User: How can a binder cover a helical surface where exposed hydrophobic side chains lie among charged ones? The target is a RiboL-PSP-HEPN domain-containing protein from Bacteroidota.

Target sequence: MNNSNAQTYLDDCRDELAKVDLIIQAFGQFNDAVPFLTKYAIIKACGTIEQCFKTIIADHSSNGQSQQVKNYIDETVRKSSMNPNYSNICSLLKKFDGSWTTAFKNAVNAHTDKAQIETSLSSLNEERNKFAHGGQPSASFVNVQDYFTHARKIIDMLDTIIV

Starting minibinder: MSERERKKYELAVRLMKEFIDEFVELFVKEVKRAREIARRKGRRFVLEIGDEWIYLNELSEEEIAEKVRNLFESELEKLERQAKR

Reply: It has to bury nonpolar surface while leaving charges paired or exposed to water. All structures and outcomes here are computed predictions for the interface, not measurements.

User: What happens with the binder's glutamate 30 to serine and arginine 33 to glutamine?

Reply: The modelled interaction gets weaker. Ser30 keeps the target's Ile43 but loses Phe131 and the salt bridge to Arg128, while Gln33 gives up the hydrogen bond to the target's Asn83. Either loss could matter, and the starting design remains the incumbent.

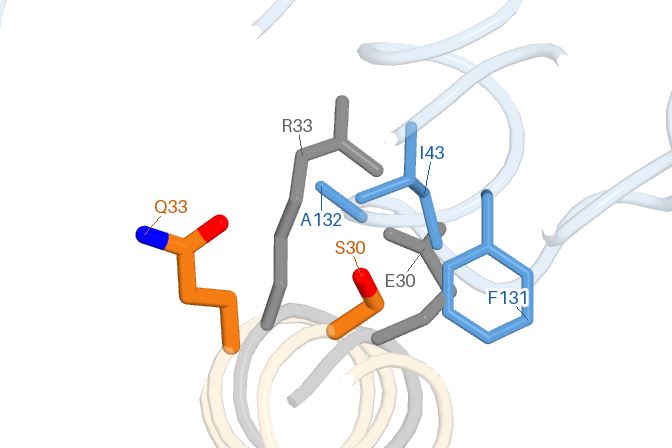
Glutamate 30 to serine and arginine 33 to glutamine, with old side chains gray, new ones orange, and target Ile43, Phe131 and Ala132 blue. The close-ups each come from a single predicted structure, whose polar contacts are dashed; the text follows the consensus of the predictions, so the two can differ.

User: What about leucine 15 to valine with phenylalanine 27 to tryptophan?

Reply: The pair is predicted to be deleterious and is dropped. Val15 no longer reaches the target's Leu22, and Trp27, despite its larger ring, loses the target's Phe36.

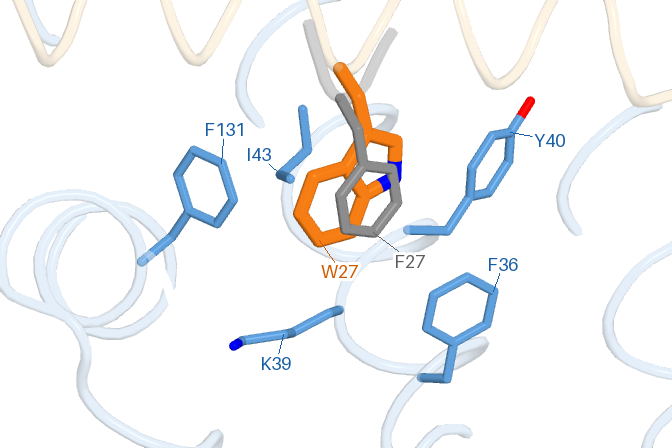
Phenylalanine 27 to tryptophan, near target Phe36, Tyr40 and Phe131.

User: And glutamate 30 to arginine with arginine 43 to serine?

Reply: This is predicted to be neutral, so the incumbent stays. Ser43 loses a hydrogen bond to the target's His133. Arg30 faces a like charge in the target's Arg128 but still packs against Ile43 and Phe131, suggesting that reach may matter more than charge.

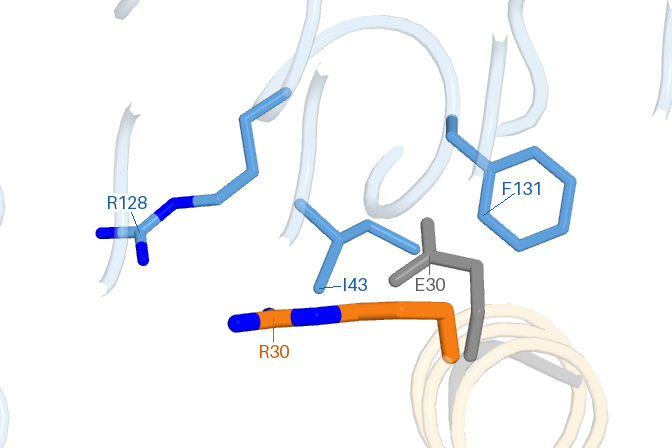
Glutamate 30 to arginine, beside target Ile43, Arg128 and Phe131.

User: How does glutamate 22 to glutamine fare?

Reply: Predicted affinity is unchanged, as is the incumbent. The amide removes a like charge near the target's Glu16 but only grazes that residue and Tyr40.

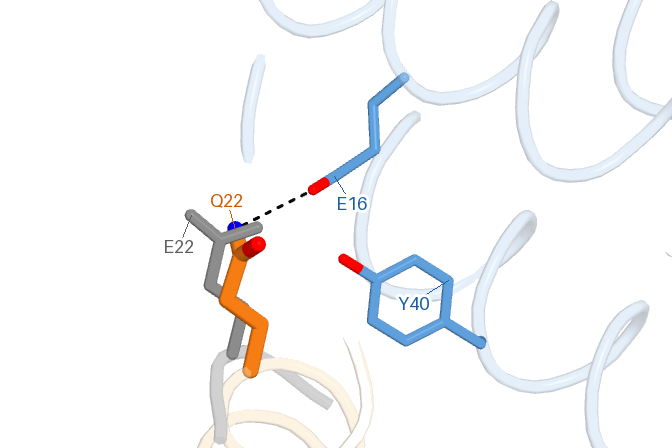
Glutamate 22 to glutamine, near target Glu16 and Tyr40.

User: What of leucine 15 to glutamate with arginine 33 to phenylalanine?

Reply: This design is less likely to bind, by the model, and is set aside. Glu15 loses leucine's packing on the target's Lys19, Leu22 and Ile23, and the Phe33 ring cannot hydrogen-bond to the target's Asn83.

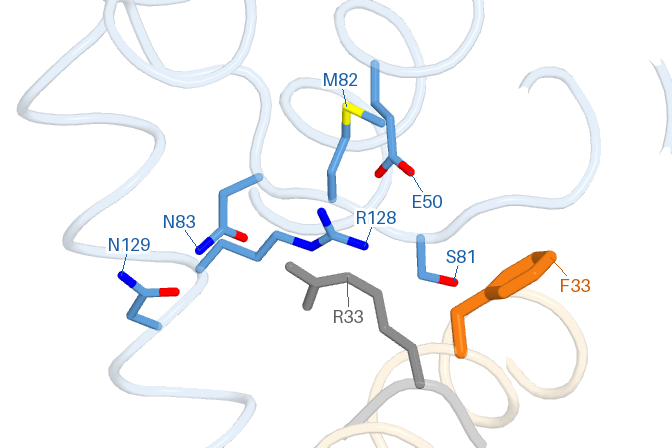
Arginine 33 to phenylalanine, near target Ser81, Asn83 and Arg128.

User: And leucine 71 to tyrosine?

Reply: It is predicted to stabilize the complex and becomes the incumbent. Both residues, on the binder's second helix, pack against the target's Phe36. An aromatic partner may suit that ring better, though the contacts do not settle this. The gain comes despite the binder's Glu30 losing its salt bridge.

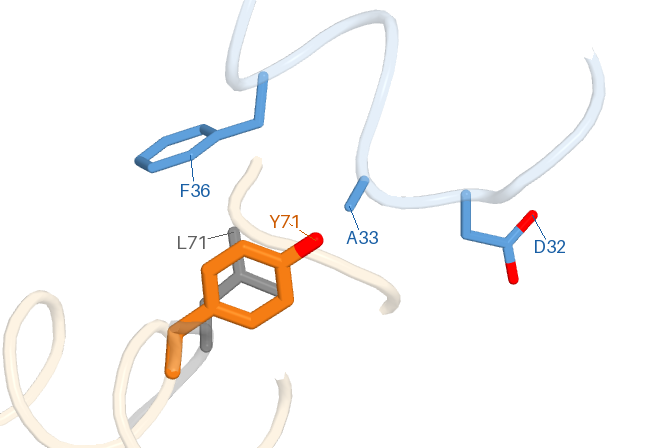
Leucine 71 to tyrosine, beside target Asp32, Ala33 and Phe36.

User: What does phenylalanine 27 to isoleucine do with glutamate 75 to leucine?

Reply: The pair is expected to enhance affinity greatly and is carried forward. Ile27 keeps the target's Phe36 and Tyr40 and adds Phe131. Leu75 meets the target's Phe27 and Ala33 as glutamate did, but without bringing a charge to that nonpolar patch. The binder's Phe23 also gains the target's Val20 and Ile23. Neither replacement can be credited alone.

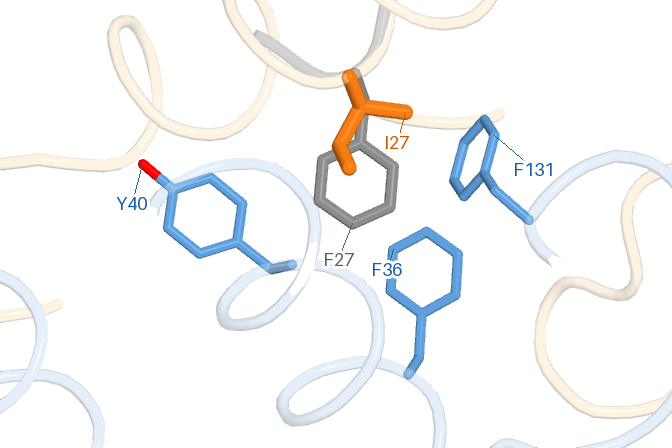
Phenylalanine 27 to isoleucine, among target Phe36, Tyr40 and Phe131.

User: How about leucine 15 to glutamate with glutamate 30 to aspartate?

Reply: The modelled interaction gets much weaker, so both are discarded. Glu15 retains only the target's Ile23. The shorter Asp30 loses the target's Phe131 and the Arg128 salt bridge, which the incumbent had regained. The binder's Tyr9 also moves from the target's Ala26 to Phe27.

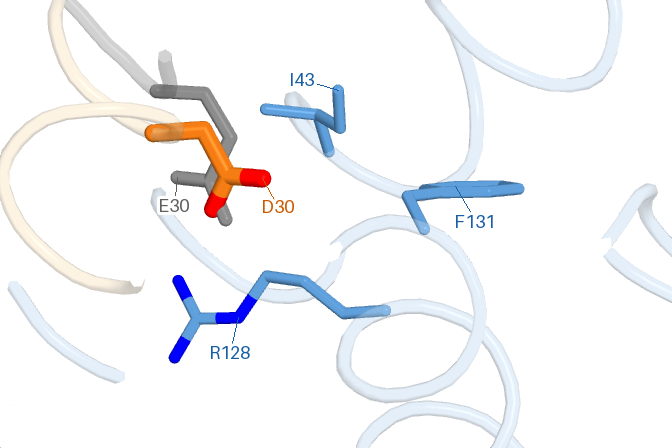
Glutamate 30 to aspartate, beside target Ile43, Arg128 and Phe131.

User: And lysine 8 to glutamate with glutamate 22 to aspartate?

Reply: These are expected to reduce affinity and are not kept. Lys8 rested on the target's Ala26, which Glu8 hardly reaches, and Asp22 only brushes the target's Tyr40. Shorter side chains may cover these edges less well.

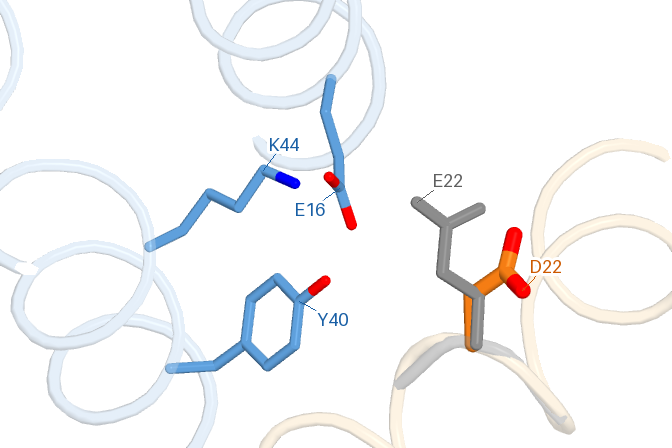
Glutamate 22 to aspartate, near target Glu16, Tyr40 and Lys44.

User: What about leucine 79 to methionine?

Reply: It is predicted to destabilize the complex severely, and leucine stays. Met79 keeps the target's Phe27 and adds Asn31, but the binder's Lys8 and Tyr9 leave the target's Ala26, while Tyr9, Ala12 and Val13 settle on that same Phe27. Branched leucine may hold the neighboring first helix in a better position.

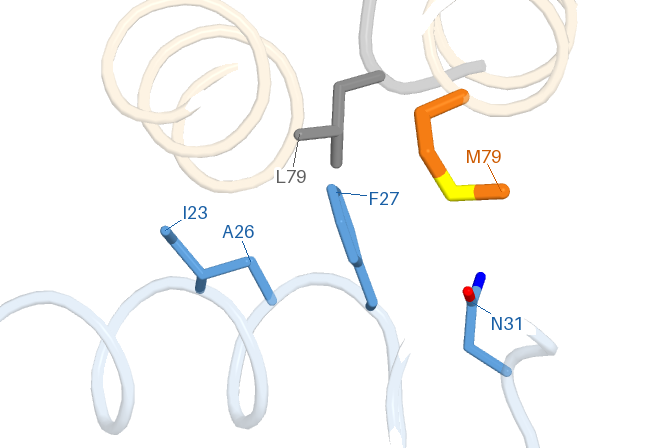
Leucine 79 to methionine, near target Ala26, Phe27 and Asn31.

User: And leucine 26 to threonine with phenylalanine 45 to glutamine?

Reply: This design is more likely to bind, by the model, and becomes the incumbent. Thr26 keeps the target's Tyr40 but releases Ile43 and Lys44. Gln45, in a binder loop, keeps the target's Ala132 but releases His133. Lost packing does not explain a gain, though polar residues may suit these borders.

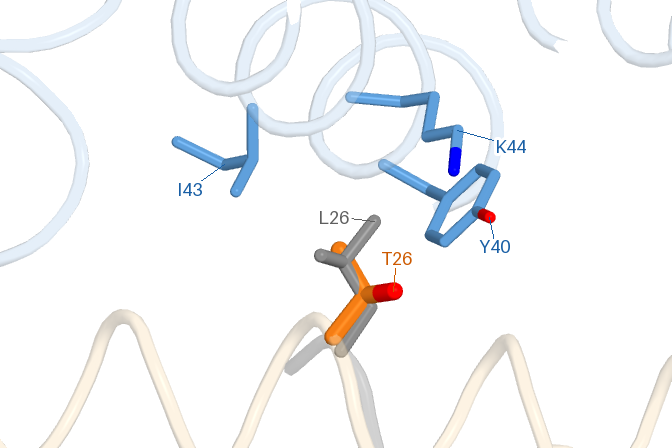
Leucine 26 to threonine, beside target Tyr40, Ile43 and Lys44.

User: What does lysine 8 to methionine do?

Reply: It is predicted to be neutral, and lysine stays. Both rest on the target's Ala26, so a long aliphatic stretch seems sufficient without the positive charge.

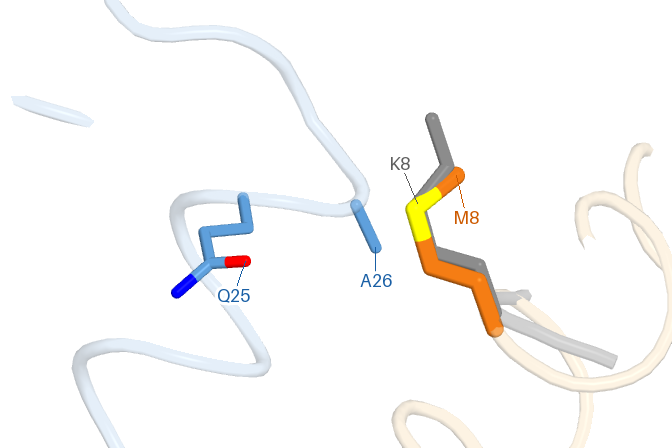
Lysine 8 to methionine, near target Gln25 and Ala26.

User: How about leucine 15 to tryptophan with threonine 26 to isoleucine?

Reply: The modelled interaction holds steady, and neither is adopted. Trp15 covers the same target residues as leucine, and Ile26 adds the target's Ile43. The extra bulk brings no evident benefit.

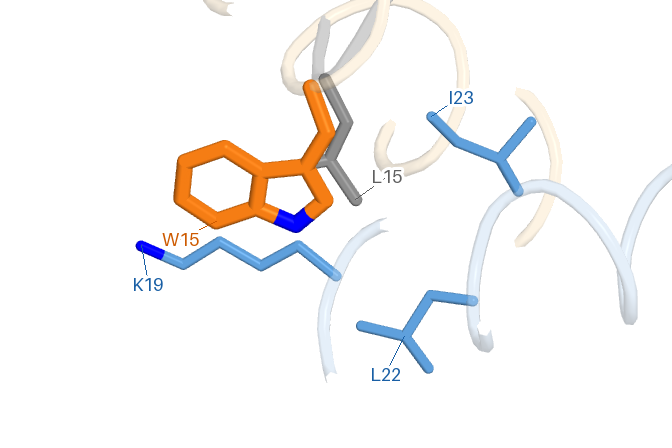
Leucine 15 to tryptophan, against target Lys19, Leu22 and Ile23.

User: And alanine 12 to glycine with valine 31 to leucine?

Reply: The pair is expected to reduce affinity sharply and is dropped. Gly12 loses the methyl group that packed on the target's Ile23 and may loosen the helix, while Leu31 meets the target's Phe131 as valine did. The binder's Tyr9 again shifts from the target's Ala26 to Phe27.

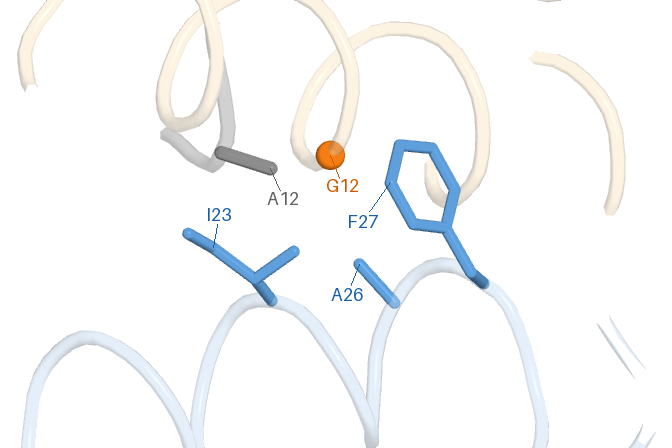
Alanine 12 to glycine, near target Ile23, Ala26 and Phe27.

User: What about glutamate 48 to lysine?

Reply: The predicted stability of the complex is unchanged, so glutamate stays. This strand position loses a hydrogen bond to the target's Gly135 but keeps its backbone bond to Lys39, which may explain the tolerance.

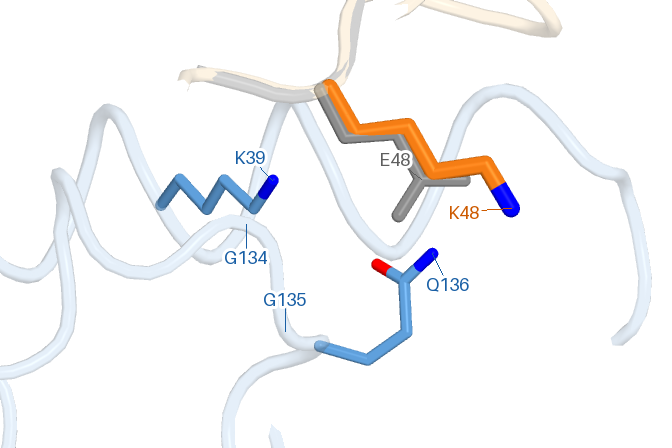
Glutamate 48 to lysine, near target Lys39, Gly135 and Gln136.

User: And leucine 15 to alanine with arginine 43 to glutamate?

Reply: The design is about as likely to bind, by the model, and the incumbent stands. Ala15 loses the target's Leu22 but keeps Lys19 and Ile23, and neither residue at binder position 43 makes a lasting contact. Valine's earlier loss of Leu22 was therefore perhaps unimportant.

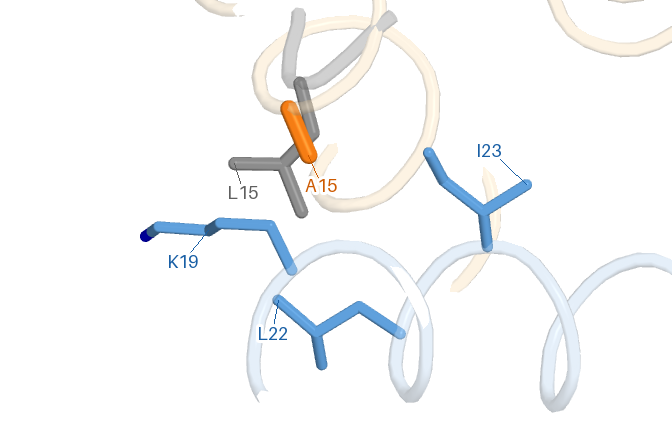
Leucine 15 to alanine, near target Lys19, Leu22 and Ile23.

User: Which design is best overall, and what does this target want?

Reply: The best carries leucine 26 to threonine, phenylalanine 27 to isoleucine, phenylalanine 45 to glutamine, leucine 71 to tyrosine and glutamate 75 to leucine. It is far more likely to bind than the start, by the model, with a confidently predicted interface.

Final sequence: MSERERKKYELAVRLMKEFIDEFVETIVKEVKRAREIARRKGRRQVLEIGDEWIYLNELSEEEIAEKVRNYFESLLEKLERQAKR

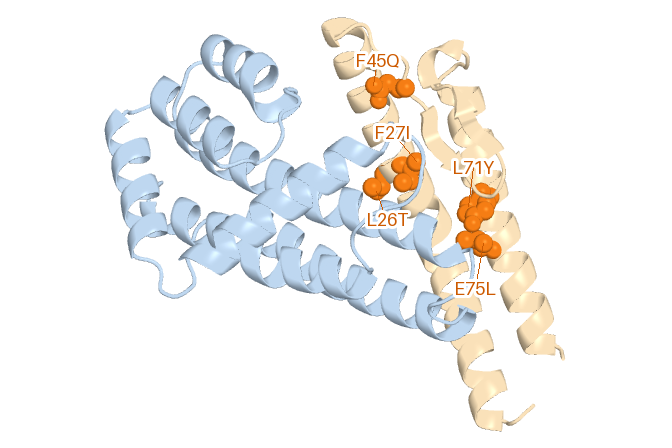
The final complex, with target pale blue, binder pale orange and changed side chains as orange spheres.

The predictions favor nonpolar cover for the target's exposed rings: binder Tyr71 on Phe36, Ile27 between Tyr40 and Phe131, and Leu75 and Leu79 on Phe27. They also favor keeping binder Ala12 against the target's Ile23, a long side chain at 30 reaching the target's Ile43 and Phe131, and Arg33 hydrogen-bonding to the target's Asn83. Polar residues fit at binder positions 26 and 45, position 15 accepts small or large nonpolar residues, and 43 and 48 tolerate charge reversal.

The predictions disfavor methionine at binder position 79. From paired replacements only, they also caution against glycine at 12, glutamate at 15 and short side chains at 30. The largest predicted losses all accompany the binder's Tyr9 leaving the target's Ala26, so preserving the first helix's position appears important.